The binder covers a patch of helix, strand and loop on a nucleotidyltransferase family protein from the Terrabacteria group, a surface where hydrophobic side chains lie among charged ones. The binder is a nanobody of 125 residues. Nothing described here has been made or assayed, and every structure and effect on binding is a prediction.

Target sequence: MDVEKKLSVLSKIGKALNENNIVWAVGGSLLLYLKGKADVFQDIDIMAMEDHIKELKKILQQYGDLELPNPNVRYKTRHFLEFTIDEVDVDVMAGFVIIHKGKEYDCSLHPESITEHLLINDVYIPLQSLTEWRRYYALMGRTEKVEMIDR

Starting nanobody: QVQLVESGGGVVQTGDSLMLSCTVSGHTFSTSSMGWFRQTPRKQREFVAAISPSGDLKIYGNSVKGRFTVSRDNAKNMVYLRMNSLKPEDTAVYFCAVNKKPGRLSVSPEDFAYWGQGTQVTVSS

Residues are numbered sequentially along each chain, not by an antibody scheme. At the start, the binder's CDR2 and nearby framework meet the target's helical Glu4 and Leu7 and its stretch from His117 to Asn121, mostly strand. CDR3 lies against the target's Tyr33 to Asp39, where a helix runs into a loop. Each step makes one or more substitutions in the current lead, the best design so far, and is compared with it.

For the S52T variant, in CDR2, predicted affinity falls relative to the starting design. Like serine, threonine hydrogen-bonds to and packs against the target's Glu4. Elsewhere, however, binder Leu105 loses its packing on target Leu7, and binder Ser108 its packing on target Lys35. The extra methyl group may shift how the nanobody sits.

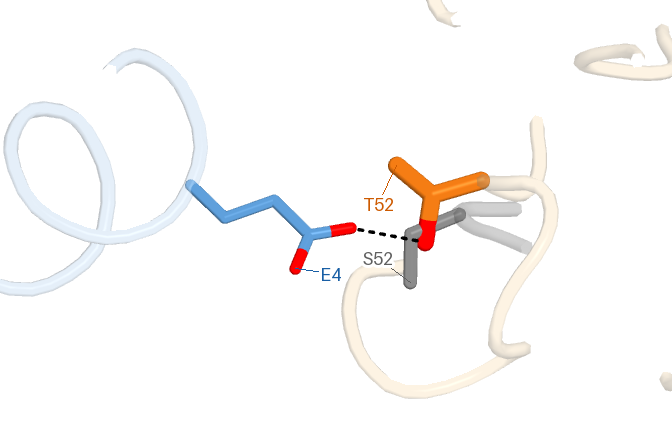
S52T beside the target's Glu4, with the old side chain gray, the new one orange and target residues blue, as in all the close-ups. Throughout, dashed lines are the polar contacts of just the one model drawn; the description keeps to bonds found in a majority of the models.

Against the current lead, S108A in CDR3 likely wins on binding, and it is carried forward. Alanine gives up serine's hydrogen bond to the backbone of target Lys35 but still packs against that residue. Binder Ser106 trades a hydrogen bond to the target's Leu34 backbone for packing, and binder Leu105 gains contact with target Glu4. Hydrogen bonds must repay the cost of shedding water, and these may have been worth less than the new fit.

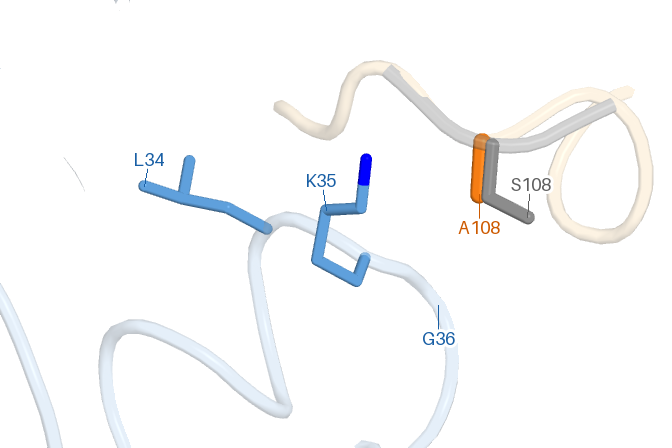
S108A with the target's Leu34, Lys35 and Gly36.

With S54K, modelled affinity stays about where it was, and the lead is unchanged. This CDR2 serine only grazes the target's Glu4. Lysine could in principle pair with that acid, but it makes no lasting contact with the target.

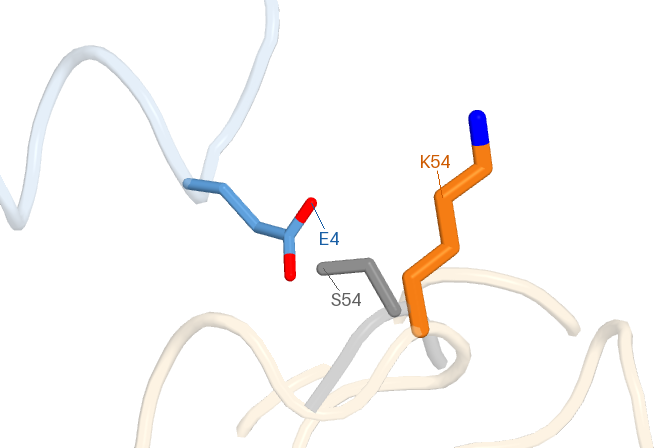
S54K near the target's Glu4.

K58Q, also in CDR2, leaves predicted binding essentially unchanged and is not kept. Both residues form a backbone-to-backbone hydrogen bond with the target's Asn121, which needs no particular side-chain charge. Binder Leu105 loses its packing on target Glu4 at no evident cost.

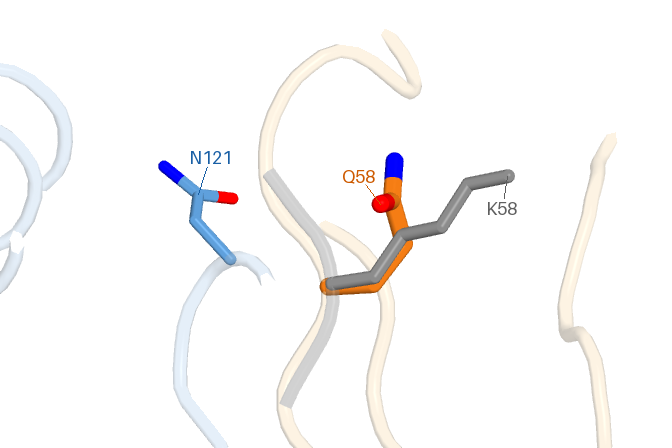
K58Q beside the target's Asn121.

The computed effect of S106G on binding is positive, and it joins the lead. This CDR3 serine packed against the target's Leu34, whereas glycine only brushes Tyr33 and Leu34. Binder Arg104 also stops packing on target Tyr33. Lost contacts do not explain a gain, but glycine's small size and backbone freedom may let the loop settle more comfortably.

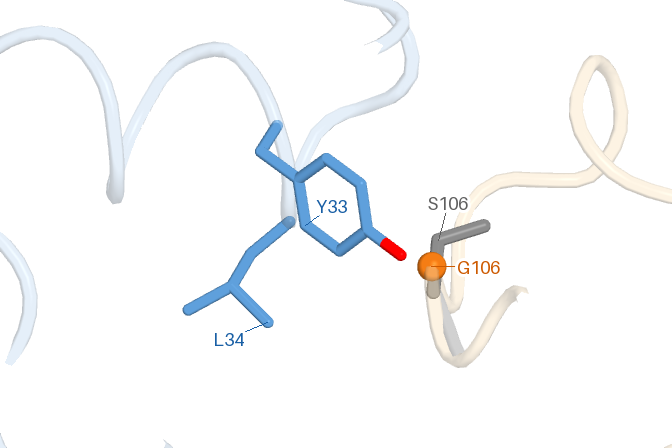
S106G with the target's Tyr33 and Leu34.

I59N, in CDR2, probably makes a much worse binder. Isoleucine packs against the target's Leu118 and Ile120, while the asparagine variant cannot be placed on the target with confidence. The likely cause is a polar amide put where a hydrocarbon side chain covered a hydrophobic face of the strand.

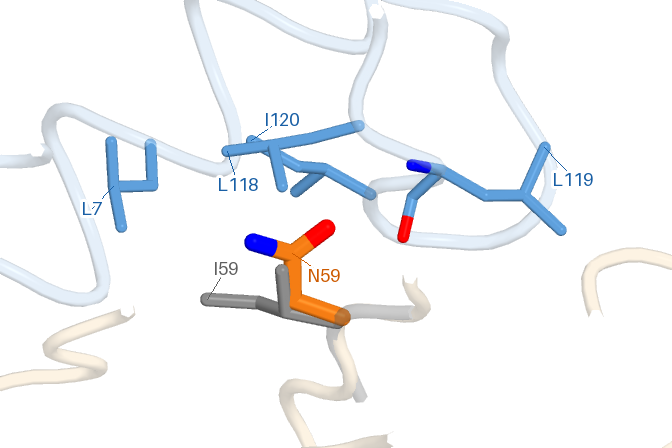
I59N laid onto the earlier design's pose, with the target's Leu7, Leu118, Leu119 and Ile120.

For the V107S variant, expected affinity drops sharply. This CDR3 valine packs on the target's Leu118 and makes a backbone-to-backbone hydrogen bond with its Leu34, linking strand and helix. With serine, no reliable binding arrangement emerges. Serine has the same backbone groups, so the missing hydrophobic packing is the more plausible explanation.

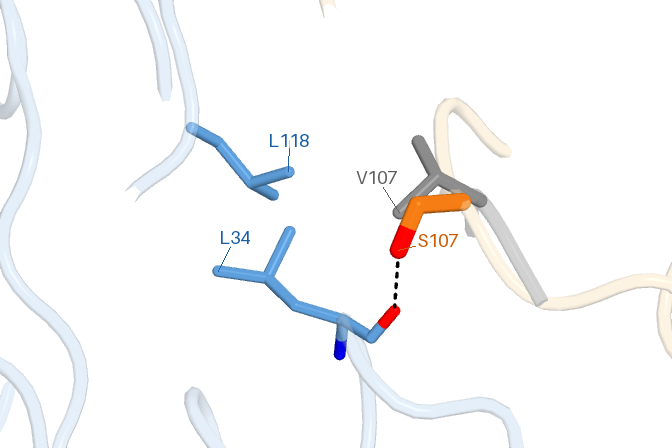
V107S with the target's Leu34 and Leu118.

Against the current lead, D56G likely ties on binding and is set aside. The CDR2 aspartate sits near the target's Glu4, a pairing of like charges, and glycine removes it while lightly touching Glu4 and Asn121. Perhaps water already screens the repulsion, leaving little to gain.

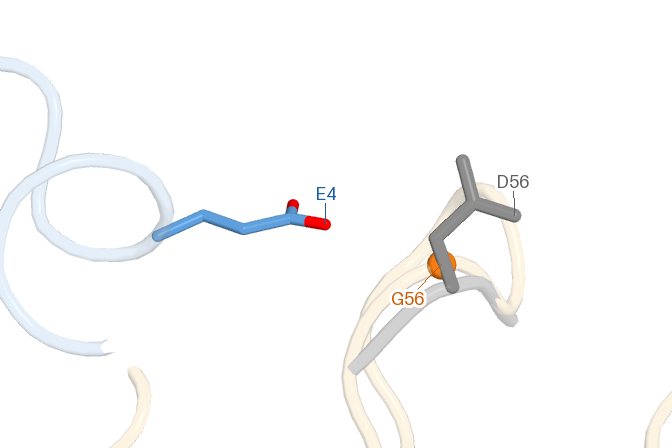
D56G near the target's Glu4.

With G106M, predicted affinity falls steeply. The CDR3 glycine lay lightly against the target's Tyr33 and Leu34, and the methionine variant has no dependable pose. Together with the gain on replacing serine with glycine, this suggests that the loop has little room for a side chain here.

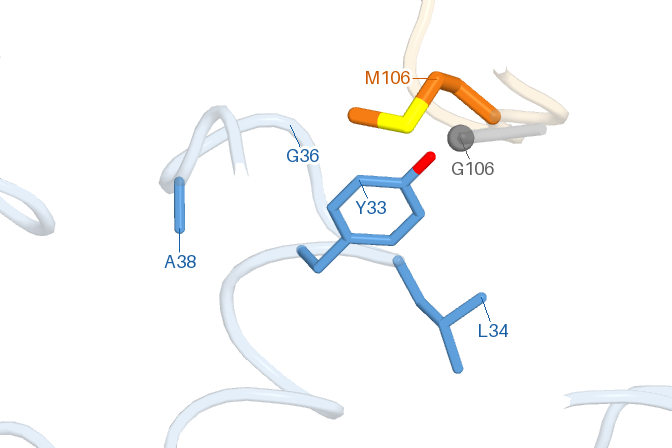
G106M laid onto the earlier design's pose, with the target's Tyr33, Leu34, Gly36 and Ala38.

G106R greatly weakens modelled binding. Glycine's slight contact with the target's Tyr33 and Leu34 again gives way to an uncertain complex, even though the target's Asp39 is a potential partner for arginine. A charged and a nonpolar side chain fare alike, which points to bulk or the loss of glycine's flexibility.

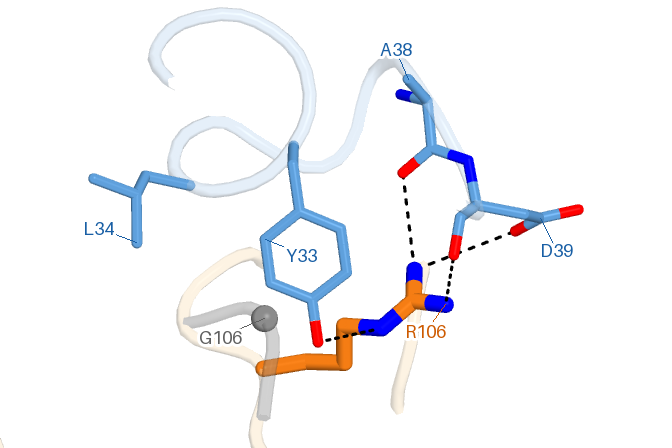
G106R with the target's Tyr33, Leu34, Ala38 and Asp39.

The joint effect of D56W, L57P and K58S on predicted binding is strongly negative. In the lead, binder Asp56 lies near target Glu4, binder Leu57 packs on target Glu4, Leu7 and Ile120, and binder Lys58 bonds through its backbone to target Asn121. The variant yields no trustworthy pose. Proline could distort this stretch of CDR2 and tryptophan could crowd it, but no single substitution can be blamed.

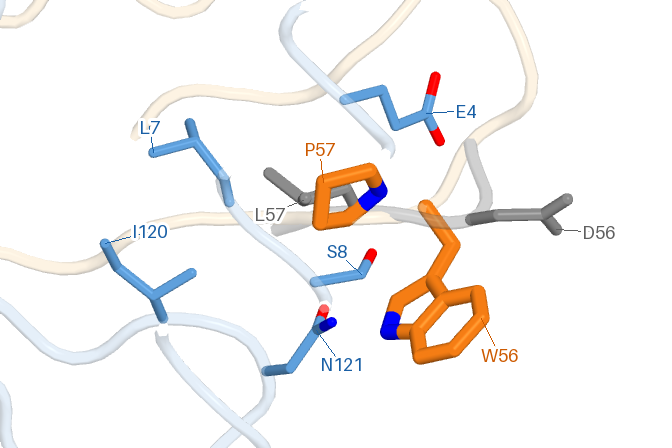
L57P and D56W laid onto the earlier design's pose, with the target's Glu4, Leu7, Ser8, Ile120 and Asn121.

S52H is expected to give a far weaker binder. Histidine packs against the target's Glu4 but lacks serine's hydrogen bond to it. Binder Leu57 comes off target Ile120, and binder Asn62 loses its bond to the target's His117 backbone. New CDR3 contacts, including a salt bridge from binder Lys101 to target Asp39, do not compensate. Since threonine also scored below serine, this position appears to suit a very small hydrogen-bonding side chain.

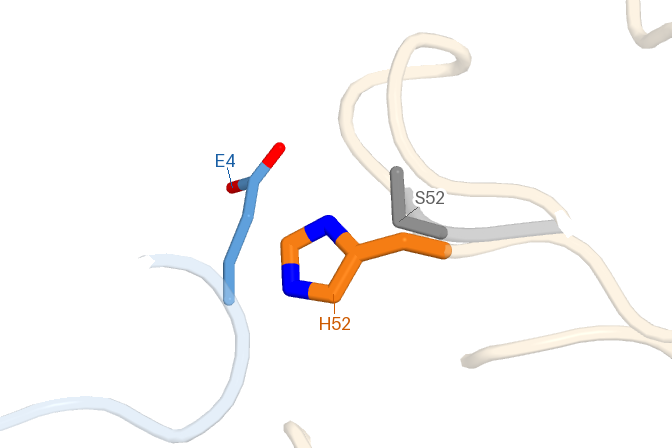
S52H beside the target's Glu4.

For the R104L variant, computed affinity falls a long way. The CDR3 arginine forms a salt bridge with the target's Asp39, packs against it and hydrogen-bonds to its backbone. With leucine, the position of the binder becomes uncertain. A bulky hydrophobic group may be ill suited to this acidic loop, though the step cannot separate adding leucine from removing arginine.

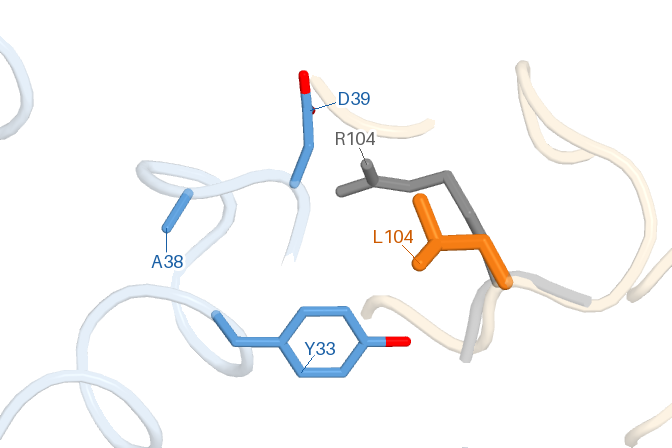
R104L with the target's Tyr33, Ala38 and Asp39.

Against the current lead, L57K likely loses on binding by a wide margin. The CDR2 leucine packs against the target's Glu4, Leu7 and Ile120, and the lysine variant finds no convincing placement. Burying a charge against the two hydrophobic residues probably costs more than any attraction to Glu4 returns.

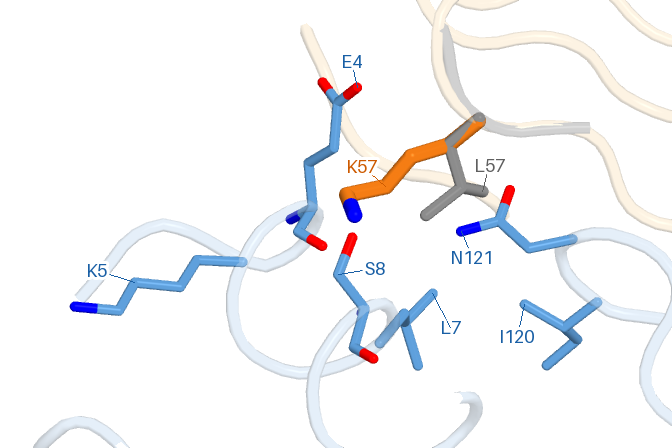
L57K laid onto the earlier design's pose, with the target's Glu4, Lys5, Leu7, Ser8, Ile120 and Asn121.

With K58T, predicted affinity rises, and this variant becomes the current lead. The backbone-to-backbone bond with the target's Asn121 remains, and the binder's backbone here now also hydrogen-bonds to the Asn121 side chain. Threonine's branched side chain favors an extended backbone and may hold this part of CDR2 in a better shape than lysine or glutamine does.

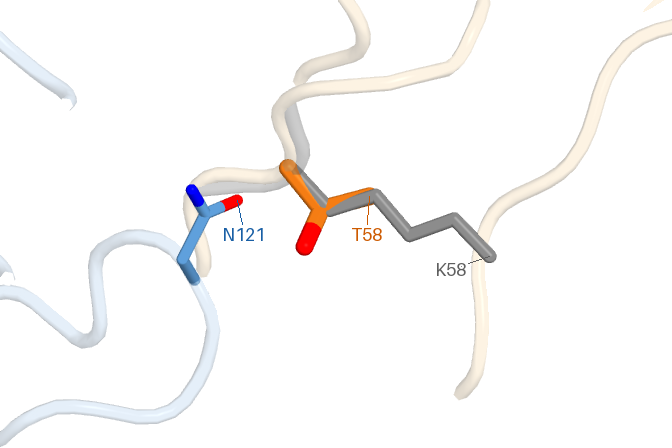
K58T beside the target's Asn121.

Together, K100R, E110D and D111N in CDR3 markedly weaken modelled binding. Binder position 100 has no stable target contact with either residue. Position 110 loses its faint contact with the target's Gly36 and Lys37, and position 111, which grazed the target's Tyr33, Leu34 and Gly36, now grazes only Gly36. Binder Arg104 gains packing on target Tyr33 but loses its bond to the Asp39 backbone. These modest shifts do not readily account for so large a drop.

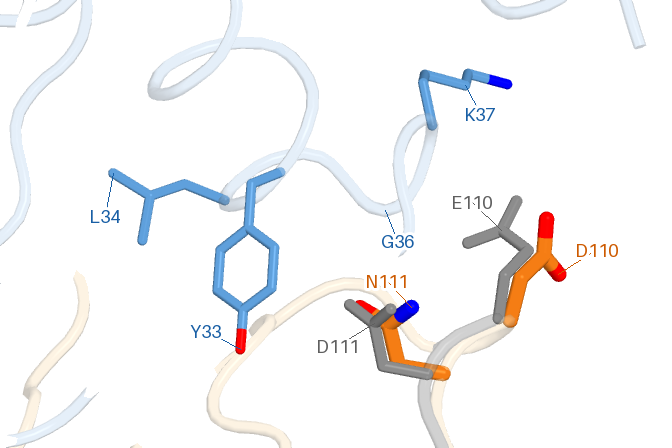
D111N and E110D with the target's Tyr33, Leu34, Gly36 and Lys37.

The predicted effect of D111N alone is negative. Asparagine still brushes the target's Leu34 and Gly36 but no longer its Tyr33, and binder Arg104 again loses its hydrogen bond to the target's Asp39 backbone. The aspartate's charge may help to position that arginine. The decline is smaller than in the preceding step, so K100R, E110D or both seem to have added to the loss there.

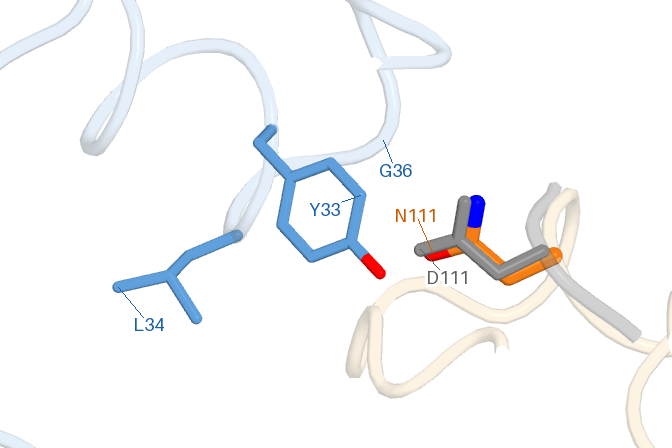
D111N with the target's Tyr33, Leu34 and Gly36.

The combination of K100R, R104G and D111N probably makes a better binder, and it takes over as the lead. Binder Arg100 stays clear of the target. Gly104 gives up arginine's salt bridge and hydrogen bond to target Asp39 and only skims Tyr33. Binder Asn111 lightly touches the target from Tyr33 to Gly36, and binder Leu57 gains packing on target Asn121. The salt bridge is thus dispensable in this setting. Glycine may relax the loop as leucine could not, and without Arg104 the charge at 111 may matter less, but the gain belongs to the substitutions as a set.

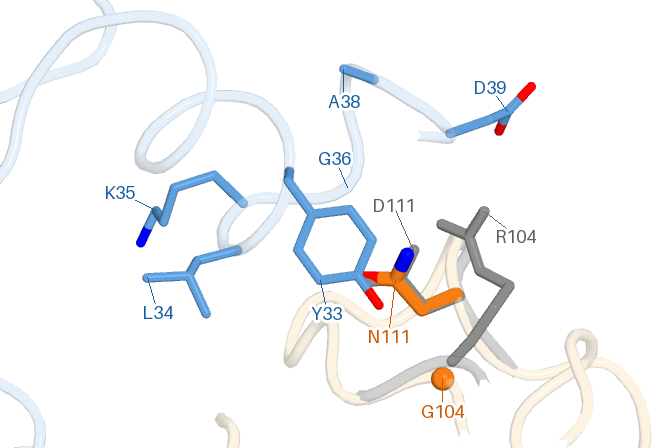
D111N and R104G with the target's Tyr33, Leu34, Lys35, Gly36, Ala38 and Asp39.

This design is the best overall, carrying K58T, K100R, R104G, S106G, S108A and D111N. It is predicted to bind far better than the starting nanobody, with a confidently modelled interface.

Final nanobody: QVQLVESGGGVVQTGDSLMLSCTVSGHTFSTSSMGWFRQTPRKQREFVAAISPSGDLTIYGNSVKGRFTVSRDNAKNMVYLRMNSLKPEDTAVYFCAVNRKPGGLGVAPENFAYWGQGTQVTVSS

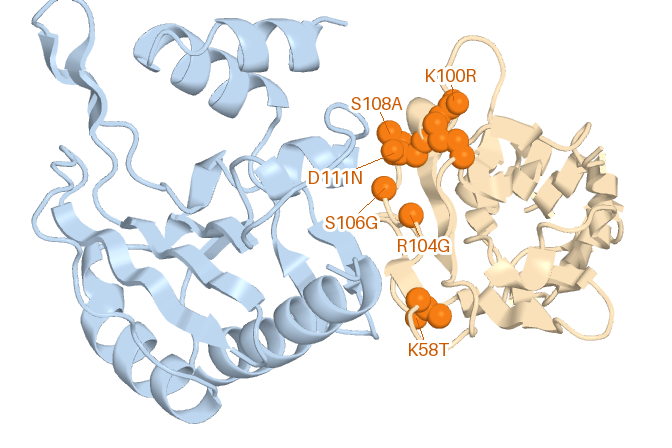
The whole final complex, with the target pale blue, the binder pale orange and the side chains that differ from the start as orange spheres.

On this target, the predictions favor hydrophobic cover for Leu7, Leu118 and Ile120. The binder's Leu57, Ile59 and Val107 supply it, and a polar or charged replacement at any of them is heavily penalized. Binder Phe47 and Leu105 add to the packing, though neither was varied. Backbone hydrogen bonds join binder Thr58, Tyr60 and Val107 to target Asn121, Leu119 and Leu34 respectively, with threonine the preferred residue among those tried at 58.

Around this core, the models favor small binder residues: serine at 52 to hydrogen-bond with target Glu4, glycine at 106 against target Tyr33 and Leu34, and alanine at 108 against target Lys35. Larger side chains at 52 and 106 are best avoided, as is leucine at 104. That position does well as arginine alongside Asp111, and better as glycine alongside Arg100 and Asn111, so these residues should be chosen together. The final design also has a salt bridge from binder Glu110 to target Lys37, whose worth was never isolated. Adjusting charge near the target's Glu4, through binder positions 54 or 56, brings no predicted gain.